# Editing a nanobody against MutT

The target is the 8-oxo-dGTP pyrophosphatase MutT, a NUDIX enzyme from Flavobacteriaceae, possibly represented here by a single domain.

Target sequence: MKTLHIASVAIINPNKELLLVCKKNSEFYQLTGGKMQNGENDIETIIREAKEEIGLEIQPHQLTFLGSHQTKAVNEHNTMVHGYVYWLHLPYFFEPVIANEIDKFVWMNKNNYQEYSWAHLAKELVQPKWLSL

Starting nanobody: QVQLVESGGGLVQAGGSLRLSCTASGRISDTYAMAWFRQAPGKEREFLATVIWSTGKSYYMDSVKGRFTISRDKGKNTVYLQMDSLKPEDTAVYYCTAFHRGRLVPEYWGQGTQVTVSS

Modelled complex:
């Protein structure tokens, strides 16, 4: 059993829709983010991953801590995830420029979110808080 | 470097229509988006709609979806806001902006054009 420490961002547009992304060869939609690298803290990880995955330049003060959570990874065998998640509320509509390992994205709303398979961290920690917005 | 000038504001009765224009003084890069904001007296500036400069794809706040249409004409360096079914609460100064799509802060702002909707 191994534990991955990841940092992720729950990105909310002005209509309160939540951005989730899906990696190539996966059916699970997840938050933008990834593994902490080489002395990075959680905010530094989010800034790097957001630029790499969706072409978004985030400043640290734009992030507000949402919470932390431990759960099973959806894409890796015998692996736990310890996630550190932040909110980012966008001041206008942003069109993701998906890149890296990301194949597609969706803006989740209250009418469509049940049509998709959510990664455990997103479903267990973020979805209930997002639905109460 | 780039200046944005809004026009087309004025007085209109409720239920009426107006078309705002915003012309840029210089070339807008394909990496940019254009947006409309408004500010009513005593209120914070409110985002309304965005158009992606390269593709023309548009996004709207739910509060104006179906009534307002954003569009652009690259040849004229102009973005438009068609406002239909206007209500007194749409009374505000309307601003156009330009920003790089990967950044969260508008780079350029117009001076604004007043829209007044009478009951």
């Amino acid at each position: 059993m191994k534990t991955l420490h990841i940092a992720s961002v729950a990105i909310i547009n002005p209509n309160k829709e939540l951005l989730l992304v899906c990696k190539k060869n996966s059916e699970f939609y997840q938050l933008t983010g990834g593994k902490m690298q080489n002395g990075e803290n959680d905010i530094e990880t989010i800034i790097r991953e957001a630029k790499e995955e969706i072409g978004l330049e985030i400043q640290p003060h734009q992030l507000t801590f949402l919470g932390s959570h431990q759960t099973k990874a959806v894409n890796e065998h015998n692996t736990m995830v310890h996630g550190y998640v932040y909110w980012l509320h966008l001041p206008y509509f942003f069109e993701p420029v998906i890149a890296n390992e990301i194949d597609k994205f969706v803006w989740m709303n209250k009418n469509n979110y049940q049509e998709y398979s959510w990664a455990h961290l997103a479903k267990e920690l973020v979805q209930p808080k997002w639905l109460s917005l | 470097q780039v200046q944005l000038v809004e026009s087309g504001g004025g007085l209109v009765q409720a239920g009426g229509s107006l078309r705002l224009s915003c012309t840029a003084s210089g070339r807008i890069s394909d990496t940019y988006a254009m947006a409309w904001f408004r500010q009513a007296p005593g209120k914070e500036r409110e985002f309304l709609a965005t158009v992606i400069w390269s593709t023309g794809k548009s996004y709207y706040m739910d509060s104006v979806k179906g009534r307002f249409t954003i569009s652009r004409d690259k040849g004229k360096n102009t973005v438009y806001l068609q406002m239909d079914s206007l209500k007194p609460e749409d009374t505000a100064v309307y601003y156009c902006t330009a920003f790089h799509r990967g950044r969260l802060v508008p780079e350029y702002w117009g001076q604004g054009t007043q829209v007044t909707v009478s009951s």

Residues are numbered sequentially along each chain, not by an antibody scheme. All structures and binding changes here are computed, and none has been measured in the lab.

The nanobody sits mostly on target loops. Its framework residues Phe47, Tyr60, Met61 and Asp62 cover the target's Pro14, Asn15, Tyr92 and Phe93. CDR2 reaches the target's Phe93 and Glu95, while CDR3 runs past Glu57 and Tyr92 and meets a largely hydrophobic patch. Each variant is compared with the parent, the best design so far.

## K57Y

The binder's Lys57, in CDR2, forms a salt bridge with the target's Glu95. With tyrosine there, the variant is a poorer predicted binder. Its placement on the target is uncertain, so new contacts cannot be read, but losing the charge pair is a plausible cause.

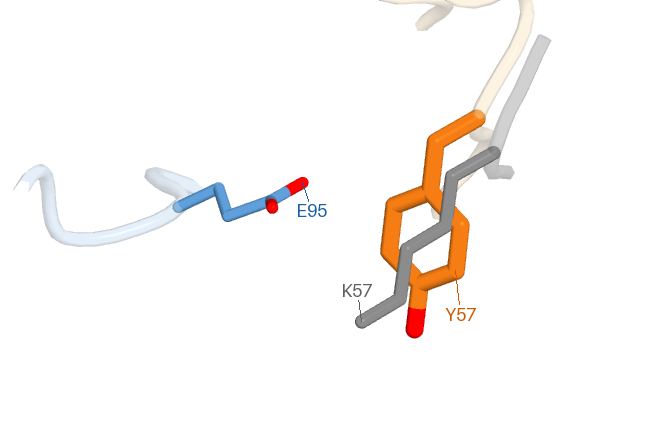
K57Y beside the target's Glu95, with the old side chain gray, the new one orange and target residues blue. Each close-up shows one of several predicted models, with close polar atoms joined by dashes; the description keeps to bonds found in a majority of the models.

## Y59N

Also in CDR2, Tyr59 lies against the target's Phe93 and Glu95 and hydrogen-bonds to the latter. Asparagine makes a poorer predicted binder. It touches only Phe93, and the binder's Leu104 loses its backbone hydrogen bond to the target's Tyr92. The cost may reflect this wider shift in this particular parent.

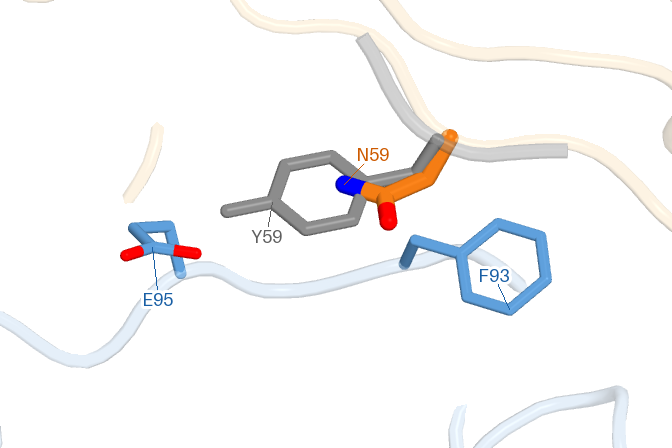
Y59N with the target's Phe93 and Glu95.

## L104G

Leu104, in CDR3, nestles among the target's Leu56, Gln62, Leu88 and Leu90, and its backbone hydrogen-bonds to Tyr92. The glycine variant is a far poorer predicted binder, with no reliable binding position. Removing the side chain probably leaves the hydrophobic patch uncovered and loosens the loop.

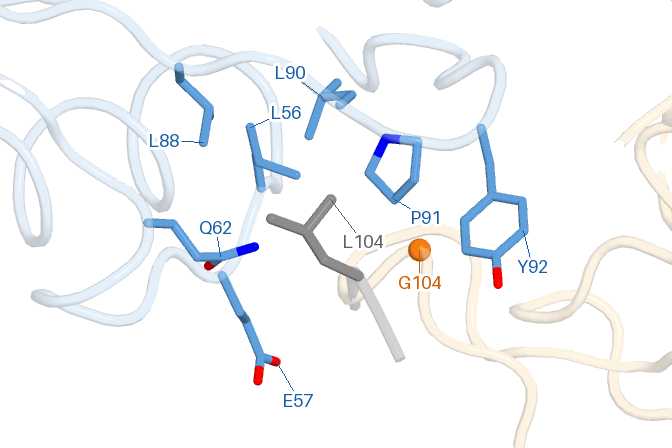
L104G with the target's Leu56, Gln62, Leu88, Leu90 and Tyr92.

## L104P

Proline replaces the same leucine, which spans three target leucines and Gln62. The result is a poorer predicted binder. Pro104 touches Gln62, Leu90 and Tyr92 but misses Leu56 and Leu88, and the backbone hydrogen bond is gone. Its compact ring seems too short to cover the patch, and it has no backbone NH to donate.

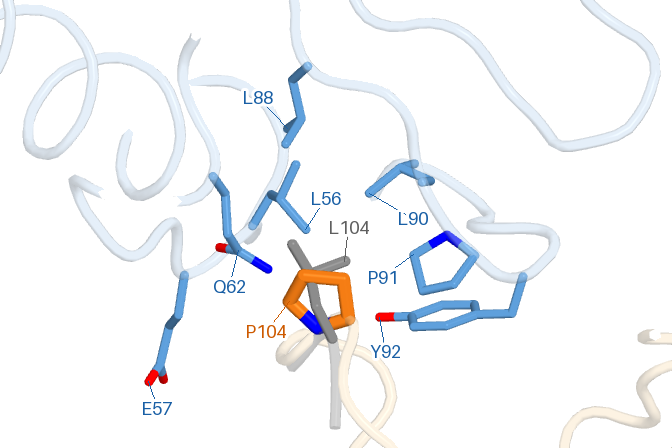
L104P near the target's Leu56, Gln62, Leu88, Leu90 and Tyr92.

## R103W

Arg103, in CDR3, makes a salt bridge with the target's Glu57 and a backbone hydrogen bond to Tyr92. With tryptophan, the design is a poorer predicted binder. Trp103 keeps the backbone bond and rests on Glu57, while the binder's Leu104 gains contact with Tyr92. The added packing apparently cannot replace a positive charge beside the carboxylate.

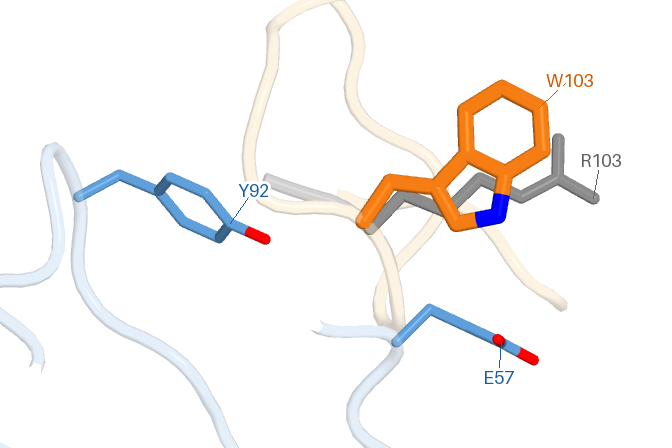
R103W with the target's Glu57 and Tyr92.

## H100W

His100, in CDR3, only grazes the target's Tyr92. Tryptophan here gives a far poorer predicted binder, whose docking is uncertain. The old contacts do not explain so large a loss, though the bulky ring may disturb the shape of CDR3.

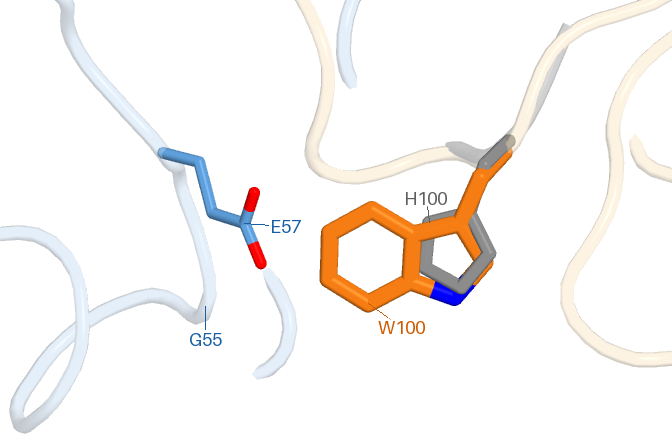
H100W with the target's Gly55 and Glu57.

## F99T

The ring of Phe99, in CDR3, leans on the target's Tyr92. The threonine variant is a poorer predicted binder. Thr99 makes no consistent target contact, and the binder's Leu104 loses its backbone bond to Tyr92. A short, branched side chain probably cannot reach the tyrosine as a ring does.

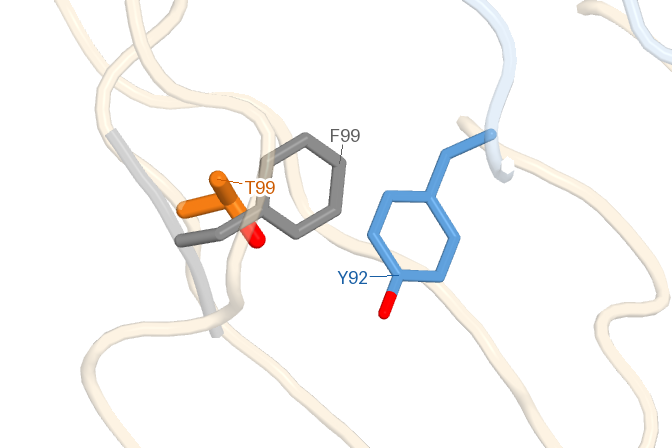
F99T beside the target's Tyr92.

## L104T

This edit puts threonine where Leu104 covers the target's Leu56, Gln62, Leu88 and Leu90. It yields a poorer predicted binder. Thr104 hydrogen-bonds to Gln62 and still touches Leu56 and Leu90, but loses Leu88 and the backbone bond to Tyr92. One new polar contact seems a poor trade for hydrophobic reach.

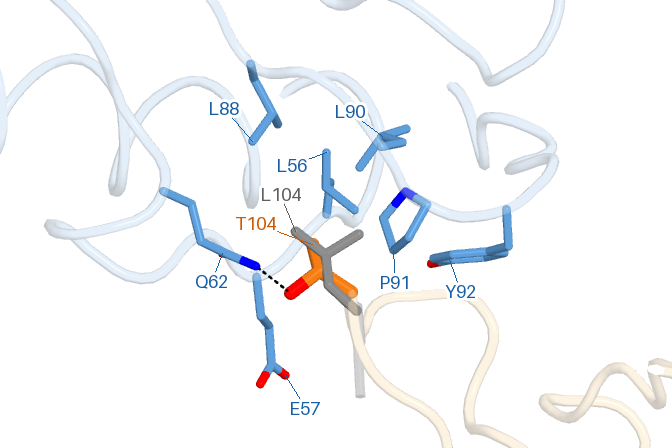
L104T among the target's Leu56, Gln62, Leu88, Leu90 and Tyr92.

## L104Y

Tyrosine now takes Leu104's place against the target's leucines and Gln62. This variant is a poorer predicted binder. Tyr104 hydrogen-bonds to Gln62 and lies against Leu90, Pro91 and Tyr92, giving up Leu56, Leu88 and the backbone bond. The long, polar-tipped ring probably cannot settle where leucine does.

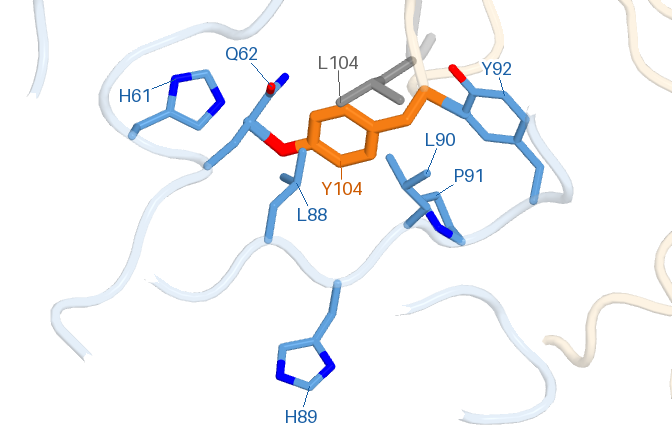
L104Y with the target's Gln62, Leu88, Leu90, Pro91 and Tyr92.

## T50D

Thr50, in CDR2, makes only glancing contact with the target's Tyr92 and Phe93. With aspartate, the design is a better predicted binder, and it becomes the parent. Asp50 packs against Phe93 and hydrogen-bonds to its backbone. A carboxylate is a good acceptor for a backbone NH, which likely helps fix this loop against the nanobody.

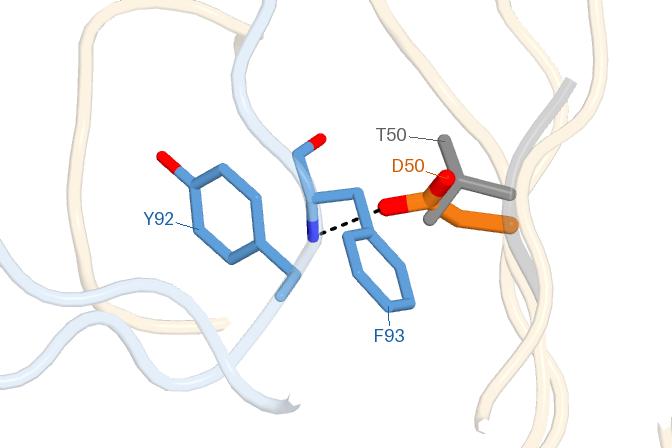
T50D with the target's Tyr92 and Phe93.

## L104F

In the new parent, Leu104 touches the target's Leu56, Gln62, Leu88, Leu90 and Pro91. Phenylalanine makes a poorer predicted binder. Yet Phe104 keeps all those partners and adds packing and a backbone hydrogen bond with Tyr92. The contacts do not explain the loss; a rigid, flat ring may simply fit less comfortably than a branched chain.

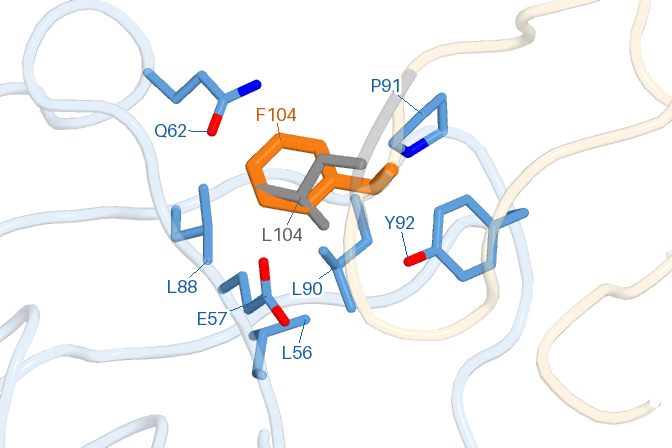
L104F with the target's Leu56, Gln62, Leu88, Leu90, Pro91 and Tyr92.

## F99H

Histidine replaces Phe99, the CDR3 ring resting on the target's Tyr92. The variant is a better predicted binder and is carried forward with T50D. His99 keeps the contact, and Tyr92 gains two binder partners: Val105, through a backbone hydrogen bond, and Pro106, through packing. Unlike threonine, the smaller ring still reaches the tyrosine, and it may let CDR3 close around it.

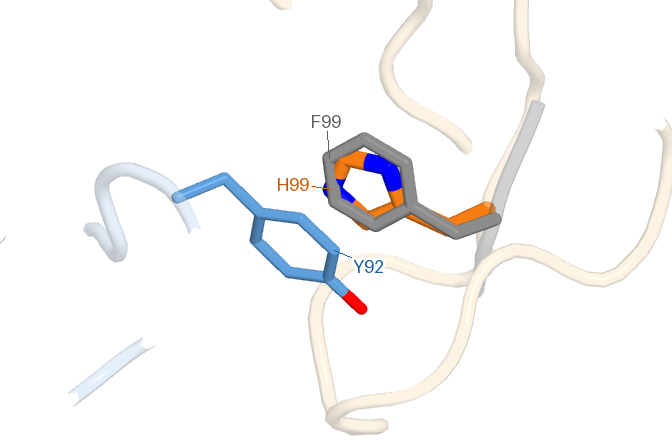
F99H beside the target's Tyr92.

## G102R

Gly102, in CDR3, shares a backbone-to-backbone hydrogen bond with the target's Glu57. Arginine gives a better predicted binder, so this edit joins the parent. Arg102 keeps that bond, lies against the target's Gly55 and hydrogen-bonds to its backbone. The gain likely comes from a long hydrogen-bond donor reaching a carbonyl while the existing pairing stays intact.

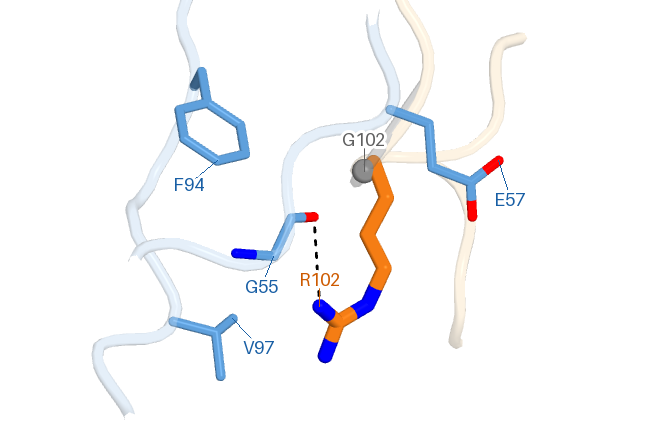
G102R with the target's Gly55, Glu57, Phe94 and Val97.

## P106L

Pro106, in CDR3, now sits against the target's Tyr92. The leucine variant is a poorer predicted binder. Leu106 still touches Tyr92, but the binder's Leu104 shifts, leaving Pro91 while gaining contact with Tyr92 and a backbone hydrogen bond to Gln62. Proline's rigidity may help hold the loop in a favorable shape.

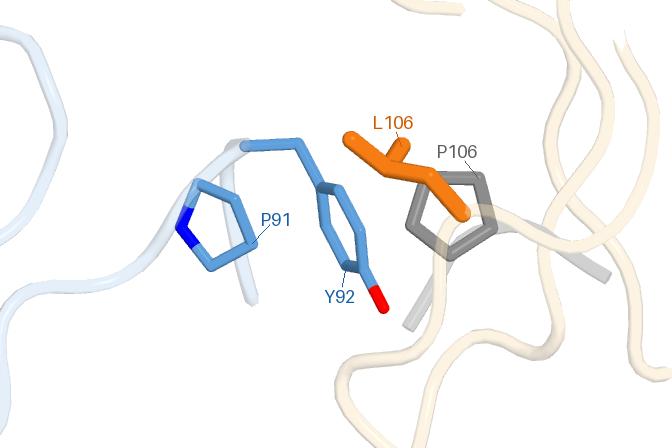
P106L with the target's Pro91 and Tyr92.

## I52V

Ile52, in CDR2, rests against the target's Glu95. With valine, one carbon shorter, the variant is about as good a predicted binder as the parent, which is kept. Val52 only brushes Glu95, suggesting that this packing contributes little.

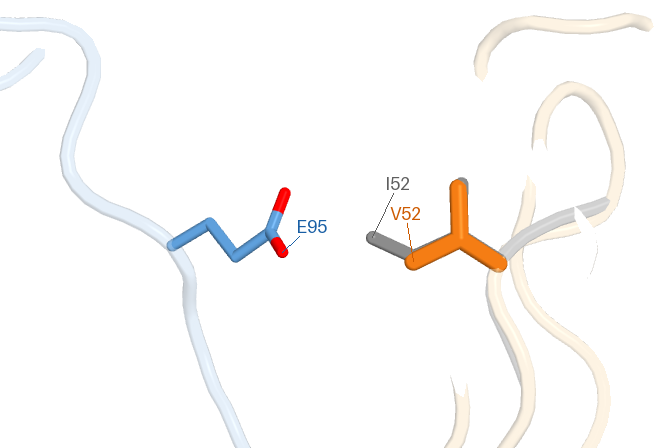
I52V beside the target's Glu95.

## Y59D

In this parent, Tyr59 touches the target's Phe93 and hydrogen-bonds to Glu95. Aspartate leaves predicted binding essentially unchanged, and the parent stays. Asp59 keeps Phe93 but loses the Glu95 bond, which therefore seems dispensable here. Asparagine also lost that bond and fared worse, but in an earlier parent, so the difference may lie in the surroundings rather than the side chain.

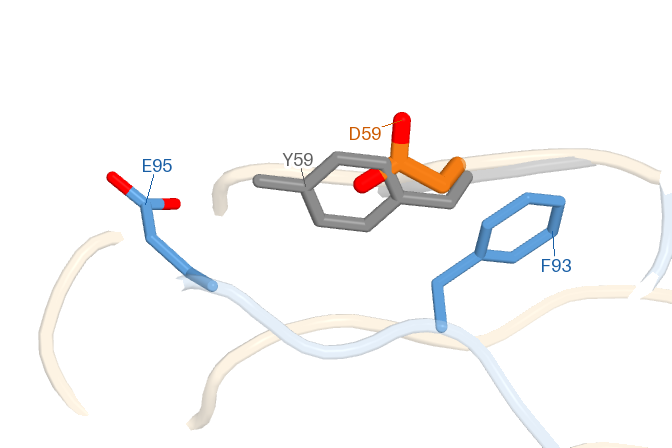
Y59D with the target's Phe93 and Glu95.

## The resulting design

The best design carries T50D, F99H and G102R. It is a far better predicted binder than the start, and its interface is modelled with confidence.

Final nanobody: QVQLVESGGGLVQAGGSLRLSCTASGRISDTYAMAWFRQAPGKEREFLADVIWSTGKSYYMDSVKGRFTISRDKGKNTVYLQMDSLKPEDTAVYYCTAHHRRRLVPEYWGQGTQVTVSS

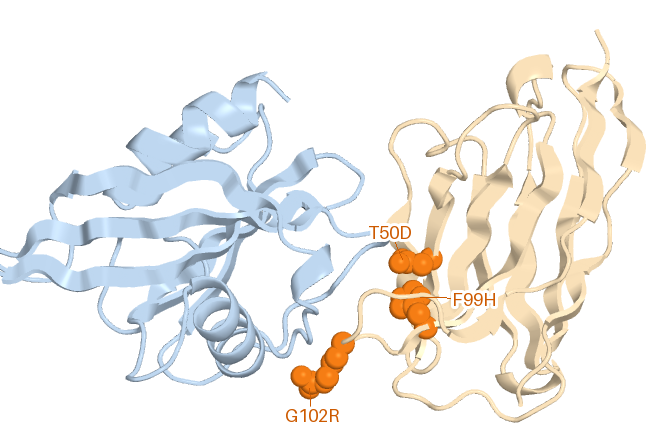
The whole final complex, with the target pale blue, the binder pale orange and side chains that differ from the start as orange spheres.

## What this target wants from a binder

The predictions favor leucine at binder position 104, on the target's patch of Leu56, Gln62, Leu88 and Leu90. Smaller, polar and aromatic replacements all fare worse, even when they add contacts. Around the target's Tyr92, they favor a ring at binder position 99, histidine over phenylalanine, and proline at 106.

They also favor positive side chains facing the target's acids: Arg103 at Glu57 and Lys57 at Glu95. Exposed target backbone offers further grip, with the binder's Asp50 bonding to Phe93 and Arg102 to Gly55. The framework contacts around the target's Pro14 and Asn15 persist but are untested, while binder positions 52 and 59 tolerate the smaller residues tried in the final design.

The predictions argue against trading either salt bridge for an aromatic ring, stripping the side chain from position 104, or placing tryptophan at position 100, however slight its contact with the target appears.